# Fitting a nanobody to a charged site on phosphoinositide-3-kinase regulatory subunit 4

Lysines and carboxylates lay close together at this site, on loops and helices with few hydrophobic side chains. Such groups are well hydrated, so a binder had to compensate for the water it displaced while keeping like charges apart. The target was phosphoinositide-3-kinase regulatory subunit 4 from Fluviicola, possibly a single domain of it. All structures and binding changes here were predicted by a computational model, and none was measured.

Target sequence: MTTHIQTIYTEDKTPFADTVNSWLEGLGFHVLPFQENDELTEKIDAVVIFHDNHNFDKRTAELRDLFEIHQAPIHKIDLSGTMNVALSHLSLFFDRTKCKDVLFIGSEGIKDHPKMDFFKEKWNL

Starting nanobody: QVQLQESGGGLVQPGGSLRLSCAASGTDEPLIRLGWYRQAPGKERELVASINIVDNTKYAESVEGRFTISRDNVKNTLYLQMNSLKPEDTAMYYCRDLKYGSWGQGTQVTVSS

Modelled complex:
């Protein structure tokens, strides 16, 4: 599957970033820290949100709302749902949006979610 | 560099309709996020409607239900269908590339009896 992604951003100094940075770099992506500012917020082409059954912590919900206002396409991965569907839908999301600069975020607690390791092991771009 | 050119403005009676177009050039790829803004005399430029590459749309409360934003990715063209026009809709209308901030030169819409 061909992708247009140039950079994946993760929120600097967060537990979620700690769990995904090495995984994403291991897949060959260039990963940089996201710190909220007008310039970088406008640069983000798409947002991927990992959550468990729509349980968004305050920071994740604030970022979701911010990027909805900026009209960045948002894809939510529900770890309580069917994992084979979640895997294929993420790949289709990237293909459909042609995104280059993508923000990955996750609610507090996602780093320890049992299906997070499954997702990381099985998703192949 | 992306260039944006609006067209379709004009003079119309209250209750009438207009369709604005914004042609984008200088790129072979579809633009990710696009919007229509307007500026009435003596007022700040305000967002009217926006659309992204997956056709998610947003509207200012003042135009929701009356205006429809759409895009044609093959022609790289953004549209604004304006129905049930009111004198309050009188403004210069601009299209904008929301990622890079590029603006068109604008097209005037005047709603007057």
């Amino acid at each position: 599957m061909t992708t247009h992604i140039q950079t994946i951003y993760t929120e600097d100094k967060t537990p979620f970033a700690d769990t995904v940075n090495s995984w994403l770099e291991g897949l060959g992506f260039h990963v940089l820290p996201f710190q909220e500012n007008d310039e970088l917020t406008e640069k983000i082409d798409a947002v991927v949100i990992f959550h468990d059954n729509h349980n968004f912590d305050k920071r994740t919900a604030e970022l979701r709302d911010l990027f909805e206002i900026h009209q960045a396409p948002i894809h939510k991965i529900d770890l309580s749902g069917t994992m084979n569907v979640a895997l294929s839908h993420l790949s289709l999301f990237f293909d459909r949006t042609k995104c280059k600069d993508v923000l990955f975020i996750g609610s507090e607690g996602i780093k320890d979610h049992p299906k997070m390791d499954f997702f990381k092991e099985k998703w192949n771009l | 560099q992306v260039q944006l050119q609006e067209s379709g403005g004009g003079l119309v009676q209250p209750g009438g309709s207009l369709r604005l177009s914004c042609a984008a050039s200088g790129t072979d790829e579809p633009l990710i996020r696009l919007g229509w803004y307007r500026q009435a005399p003596g007022k700040e430029r305000e967002l009217v409607a926006s659309i992204n590459i997956v056709d998610n749309t947003k509207y200012a409360e003042s135009v929701e239900g009356r205006f429809t934003i759409s895009r044609d990715n093959v022609k790289n063209t953004l549209y604004l269908q304006m129905n049930s026009l009111k004198p309050e809709d009188t403004a210069m209308y601009y299209c904008r590339d929301l990622k890079y901030g590029s603006w068109g030169q604008g097209t005037q819409v005047t709603v007057s009896s």

Numbering ran sequentially along each chain, without an antibody scheme. Each mutant was made from the current lead, the best design up to then. The starting nanobody had no reliably predicted pose.

## Ser50 to Thr, Lys99 to Arg

Threonine in place of the binder's Ser50 (CDR2) and arginine in place of Lys99 (CDR3) made binding less likely, by the model. Both replacements were conservative, and with neither design reliably placed, no contact explained the decline. They were dropped.

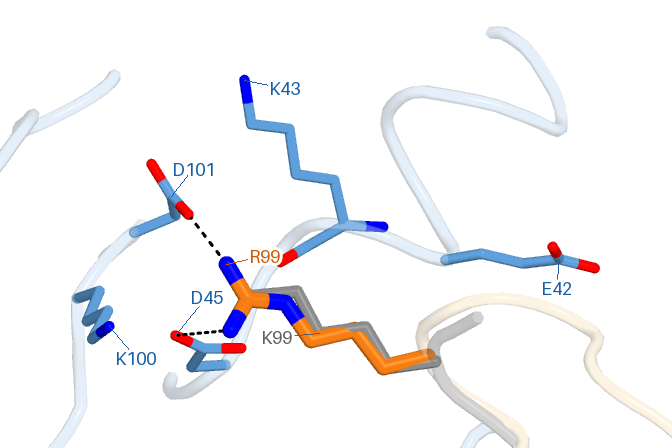
Arginine (orange) in place of binder Lys99 (gray), with target residues including Lys43, Asp45 and Asp101 in blue. Each close-up shows one of several predicted models, with close polar atoms joined by dashes; some don't hold up in repeat predictions, and the text doesn't count them.

## Arg33 to Trp, Asn56 to Tyr

With tryptophan in place of Arg33 (CDR1) and tyrosine in place of Asn56 (CDR2), the nanobody was predicted less likely to bind. Aromatic rings offer surface to bury, but no dependable pose emerged to interpret. The starting design remained the current lead.

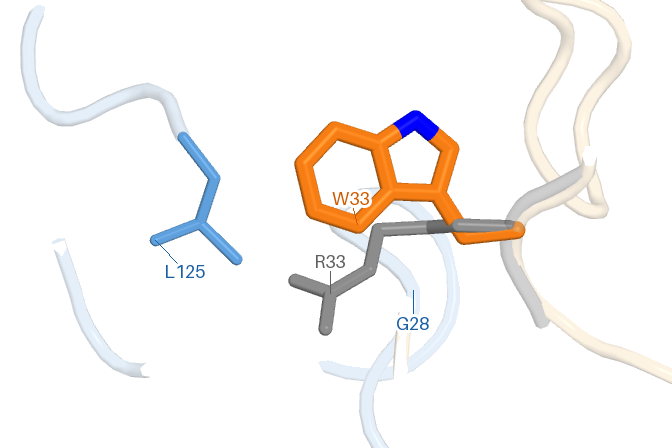
Tryptophan in place of binder Arg33, the old binder overlaid on the new pose, with target Gly28 and Leu125.

## Pro30 to Tyr

Tyrosine in place of the binder's Pro30 (CDR1) raised the modelled likelihood of binding, and this mutant became the current lead. A credible pose appeared, with Tyr30 just grazing target Lys98. So light a contact hardly explained the gain; removing proline's backbone constraint may also have helped the loop settle.

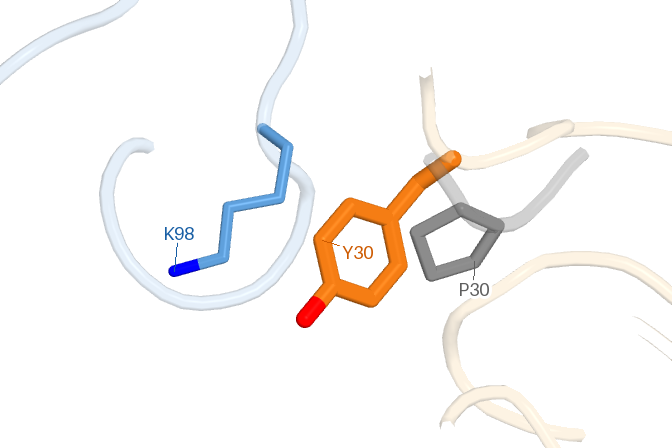
Tyrosine in place of binder Pro30, with target Lys98.

## Arg33 to Asn, Thr57 to Ala

Asparagine in place of Arg33 and alanine in place of Thr57 (CDR2) left the nanobody far less likely to bind, by the model. Arg33 had hydrogen-bonded to the backbone of target Glu42 and His70 and rested against Gln71, which Thr57 only brushed. The pose became uncertain, perhaps because asparagine was too short to reach that backbone.

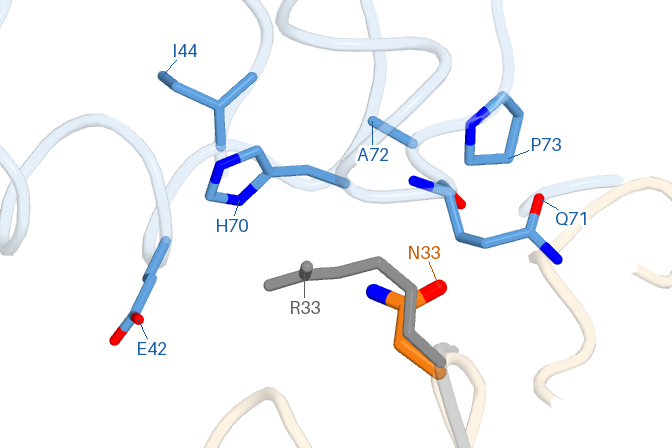
Asparagine in place of binder Arg33, with target Glu42, His70 and Gln71.

## Arg33 to Lys, Asn56 to Lys

Lysine in place of both Arg33 and Asn56 of the binder sharply lowered the predicted chance of binding. No clear pose remained. Lysine kept the charge at position 33 but lacked arginine's spread of hydrogen-bond donors. Asn56 had bonded through its backbone to target Gln71, so either replacement could have been responsible.

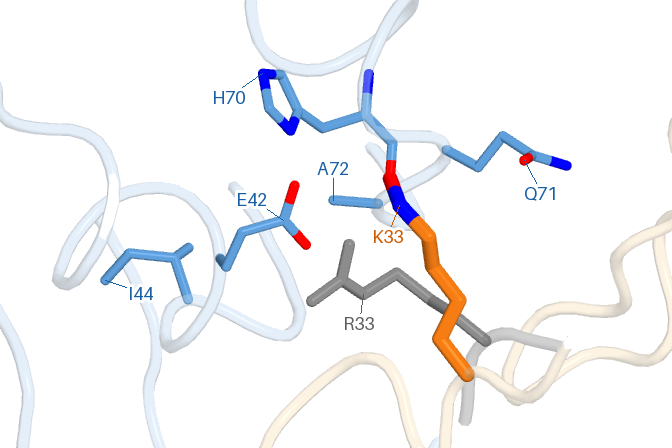
Lysine in place of binder Arg33, with target Glu42, His70 and Gln71.

## Val54 to Thr, Asn56 to Thr, Lys99 to Ile

The mutant with threonine in place of both Val54 (CDR2) and Asn56, and isoleucine in place of Lys99, was computed to be much less likely to bind. Val54 had leaned on target Pro73, Asn56 had bonded to Gln71, and Lys99 had formed salt bridges with target Asp45 and Asp101. Removing that positive charge plausibly contributed to the loss of a reliable pose.

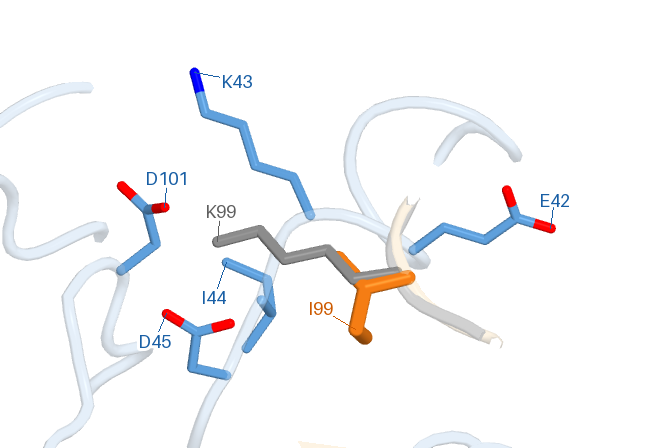
Isoleucine in place of binder Lys99, with target Lys43, Asp45 and Asp101.

## Ile53 to Tyr, Thr57 to Ile

Given tyrosine in place of the binder's Ile53 (CDR2) and isoleucine in place of Thr57, the model found binding far less likely. Ile53 had sat against target Thr97, where a larger ring may not have fitted, and position 57 lost a polar group beside target Gln71. The mutant's pose was too uncertain to check either idea.

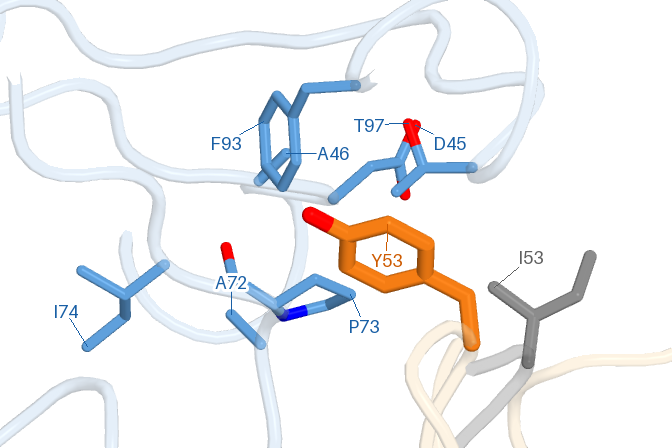
Tyrosine in place of binder Ile53, with target Pro73, Phe93 and Thr97.

## Glu29 to Lys, Ile53 to Ala, Lys99 to Ile

Lysine in place of Glu29 (CDR1), alanine in place of Ile53 and isoleucine in place of Lys99 greatly reduced the nanobody's modelled chance of binding. Together they reversed a charge paired with target Lys100, shortened the side chain on target Thr97 and removed the partner of two target aspartates. Any of these could have unsettled the pose. The Tyr30 mutant remained the current lead.

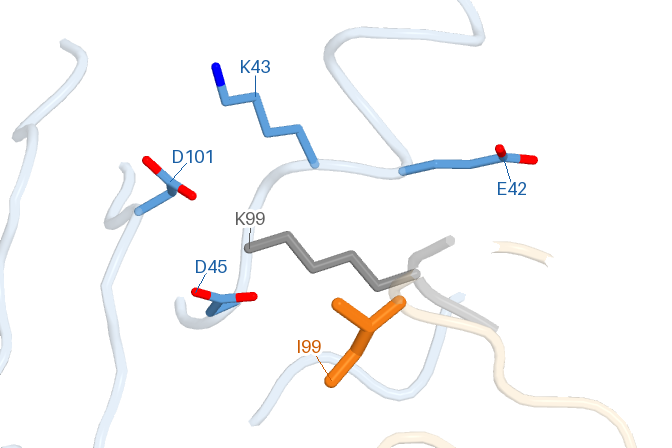
Isoleucine in place of binder Lys99, with target Glu42, Lys43, Asp45 and Asp101.

## Asn56 to Ser, Thr57 to Gln, Leu98 to Phe

With serine in place of Asn56, glutamine in place of Thr57 and phenylalanine in place of Leu98 (CDR3), the nanobody was more likely to bind, by the model. Ser56 kept the backbone hydrogen bond to target Gln71 and added another, while Gln57 stayed marginal. Phe98 skimmed target Glu42 and His70, where leucine had made no lasting contact. Binder Ile32, Arg33 and Ser50 also gained packing, suggesting a closer overall fit. All three replacements were kept.

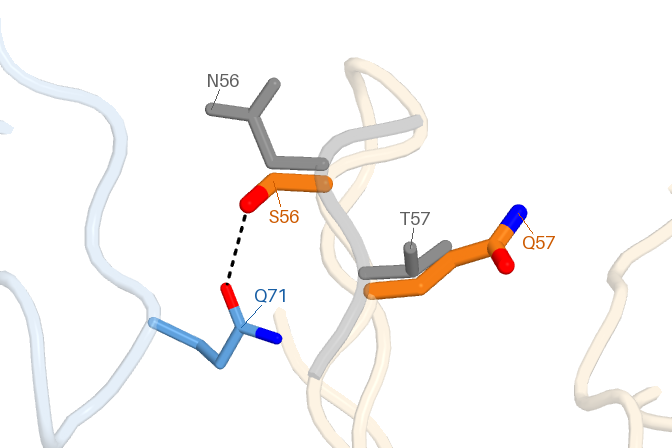
Serine and glutamine in place of binder Asn56 and Thr57, with target Gln71.

## Glu29 to Asp, Ile32 to Arg

Aspartate in place of Glu29 and arginine in place of Ile32, both in CDR1, improved the predicted odds of binding and were carried forward. Asp29 retained the salt bridge to target Lys100 and added packing there. Ile32 had lain against target Asp45, Pro73 and Cys99; arginine kept the Asp45 contact and hydrogen-bonded to the backbone of target Lys98. These gains apparently outweighed its closeness to the like charge of Lys100.

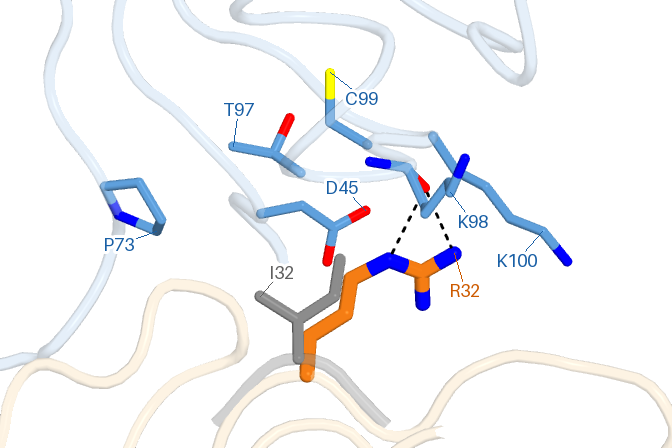
Arginine in place of binder Ile32, with target Asp45, Lys98 and Lys100.

## Arg33 to Lys, Asn52 to Asp

Lysine in place of the binder's Arg33 and aspartate in place of Asn52 (CDR2) made binding far less likely in the model. Arg33 had bonded to the backbone of target Glu42, and Asn52 to both backbone and side chain of target Gln71. Both replacements removed hydrogen-bond donors, which may explain why no firm pose survived.

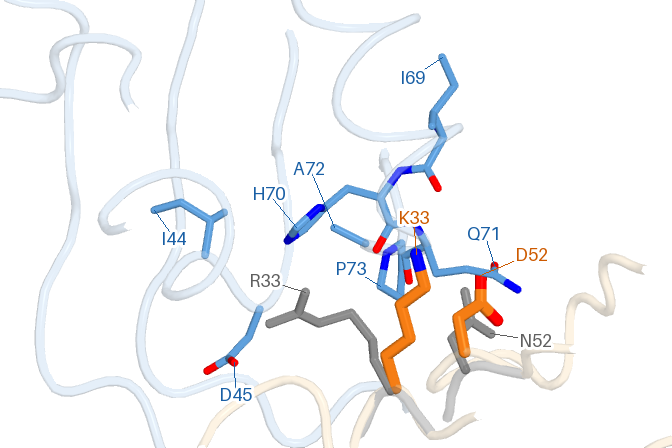
Lysine and aspartate in place of binder Arg33 and Asn52, with target His70 and Gln71.

## Asp29 to Glu, Arg32 to Ile, Arg33 to Lys

Glutamate in place of Asp29, isoleucine in place of Arg32 and lysine in place of Arg33 gave a mutant predicted much less likely to bind. It had no dependable pose, although it differed from the preceding, well-placed lead only by Lys33. Positive charge alone therefore seemed unable to substitute for arginine's bonding to the target backbone.

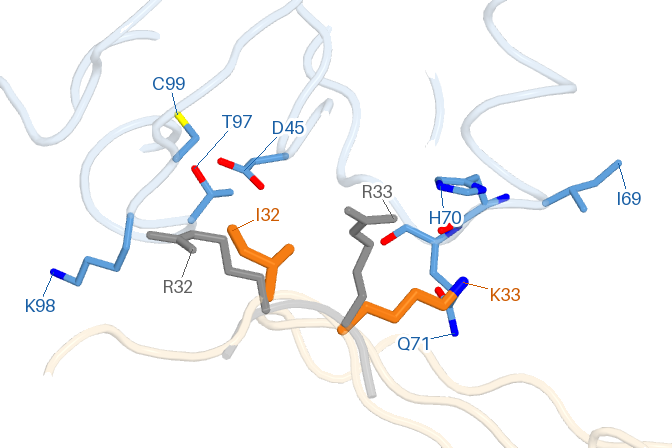
Isoleucine and lysine in place of binder Arg32 and Arg33, with target Asp45, Gln71 and Lys98.

## Tyr30 to Asp

With aspartate in place of the binder's Tyr30, the computed likelihood of binding fell steeply. Tyr30 had by now settled against target Lys98. A carboxylate might have paired with that lysine, yet the pose became unreliable, suggesting that the ring's packing mattered more than opposite charge.

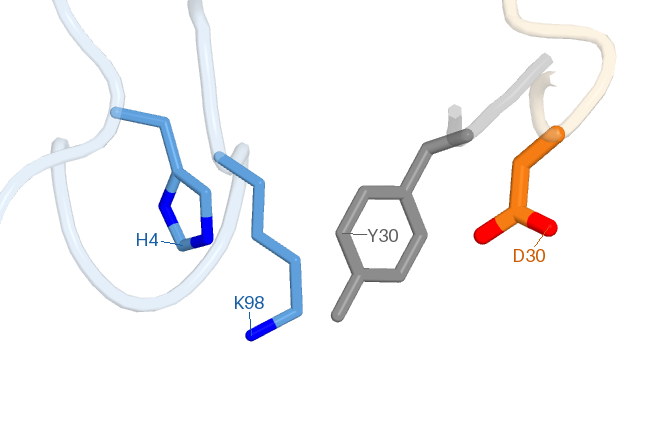
Aspartate in place of binder Tyr30, with target His4 and Lys98.

## Arg33 to Asn, Ile53 to Val

A nanobody carrying asparagine in place of Arg33 and valine in place of Ile53 was far less likely to bind, by the model. Arg33 had reached the backbone of target Glu42, and Ile53 had pressed on target Thr97 and Lys98. The shorter side chains may have missed these partners, and the mutant could not be placed with confidence.

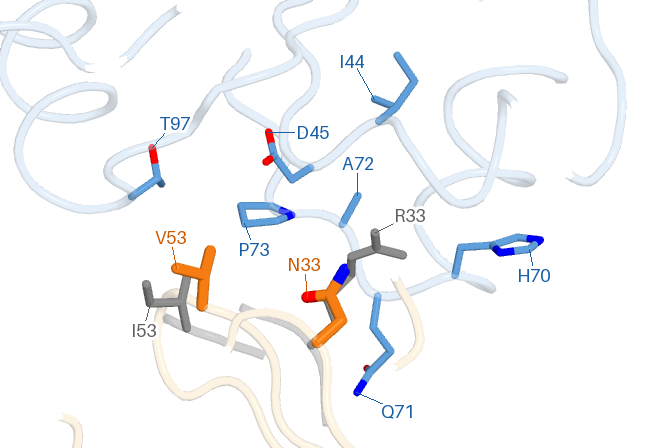
Asparagine and valine in place of binder Arg33 and Ile53, with target Gln71 and Thr97.

## Val54 to Leu, Arg96 to Lys

Leucine in place of the binder's Val54 and lysine in place of its Arg96 (CDR3) made binding more likely in the model, giving a new current lead. Leu54 kept valine's contacts with target Pro73 and Arg96 and extended to Thr97. Binder position 96 lost its faint contact with target Glu42. Leucine's added packing was the more plausible cause, though neither replacement was tried alone.

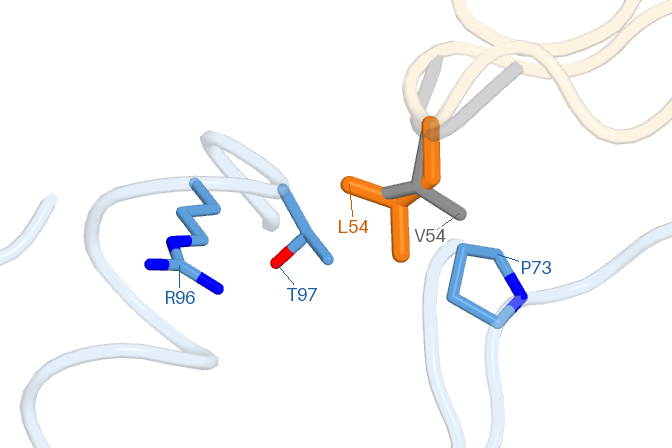
Leucine in place of binder Val54, with target Pro73, Arg96 and Thr97.

## Lys99 to Asp

Aspartate in place of the binder's Lys99 lowered the predicted likelihood of binding and was not kept. Salt bridges to target Asp45 and Asp101 gave way to a presumably repulsive carboxylate near Asp45. CDR1 contacts shifted too: binder Arg32 lost its Asp45 contact and backbone bond, lying instead against target Lys98 and Lys100.

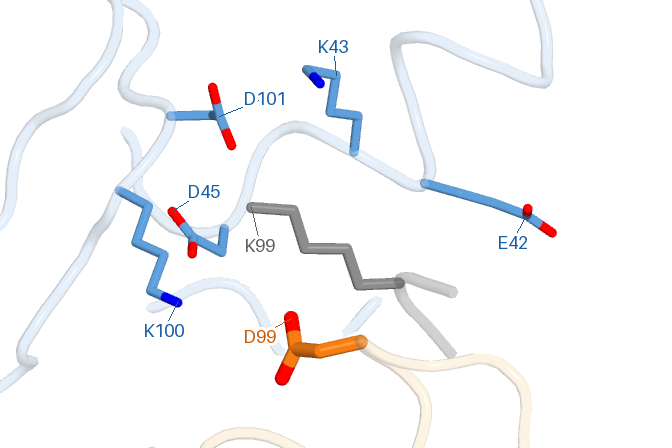
Aspartate in place of binder Lys99, with target Lys43, Asp45 and Asp101.

## What the target wanted from a binder

The best design was the mutant that introduced Leu54 and Lys96, having inherited Asp29, Tyr30, Arg32, Ser56, Gln57 and Phe98. By the model, it was far more likely to bind than the start, with a confidently predicted interface.

Final nanobody: QVQLQESGGGLVQPGGSLRLSCAASGTDDYLRRLGWYRQAPGKERELVASINILDSQKYAESVEGRFTISRDNVKNTLYLQMNSLKPEDTAMYYCKDFKYGSWGQGTQVTVSS

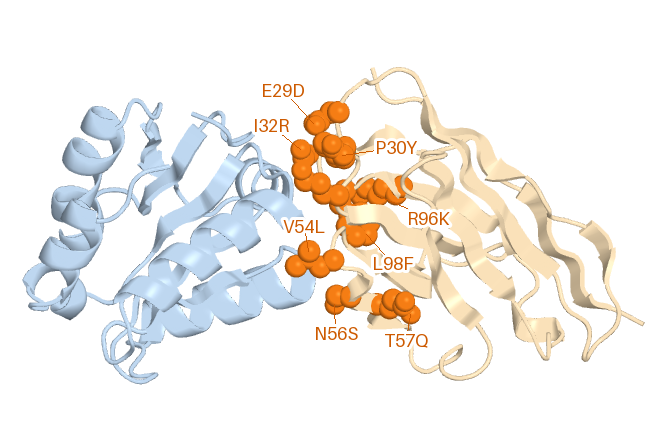
The final complex, with the target pale blue, the binder pale orange and side chains differing from the start as orange spheres.

The predictions favored locally matched charges: binder Asp29 with target Lys100, binder Arg32 with target Asp45, and binder Lys99 with target Asp45 and Asp101. They favored arginine at binder position 33 for bonding to the backbone of target Glu42 and His70, and small, neutral hydrogen-bonding residues (binder Ser50, Asn52 and Ser56) around target Gln71. Packing came from an aromatic ring at binder position 30 on target Lys98, and from aliphatic Ile53 and Leu54 across target Pro73 and Arg96 to Lys98.

The predictions disfavored lysine at binder position 33 and aspartate at 30 or 99. Every mutant that replaced binder Arg33, Asn52, Ile53 or Lys99 fared worse in the model, although most carried other replacements that may have shared the blame.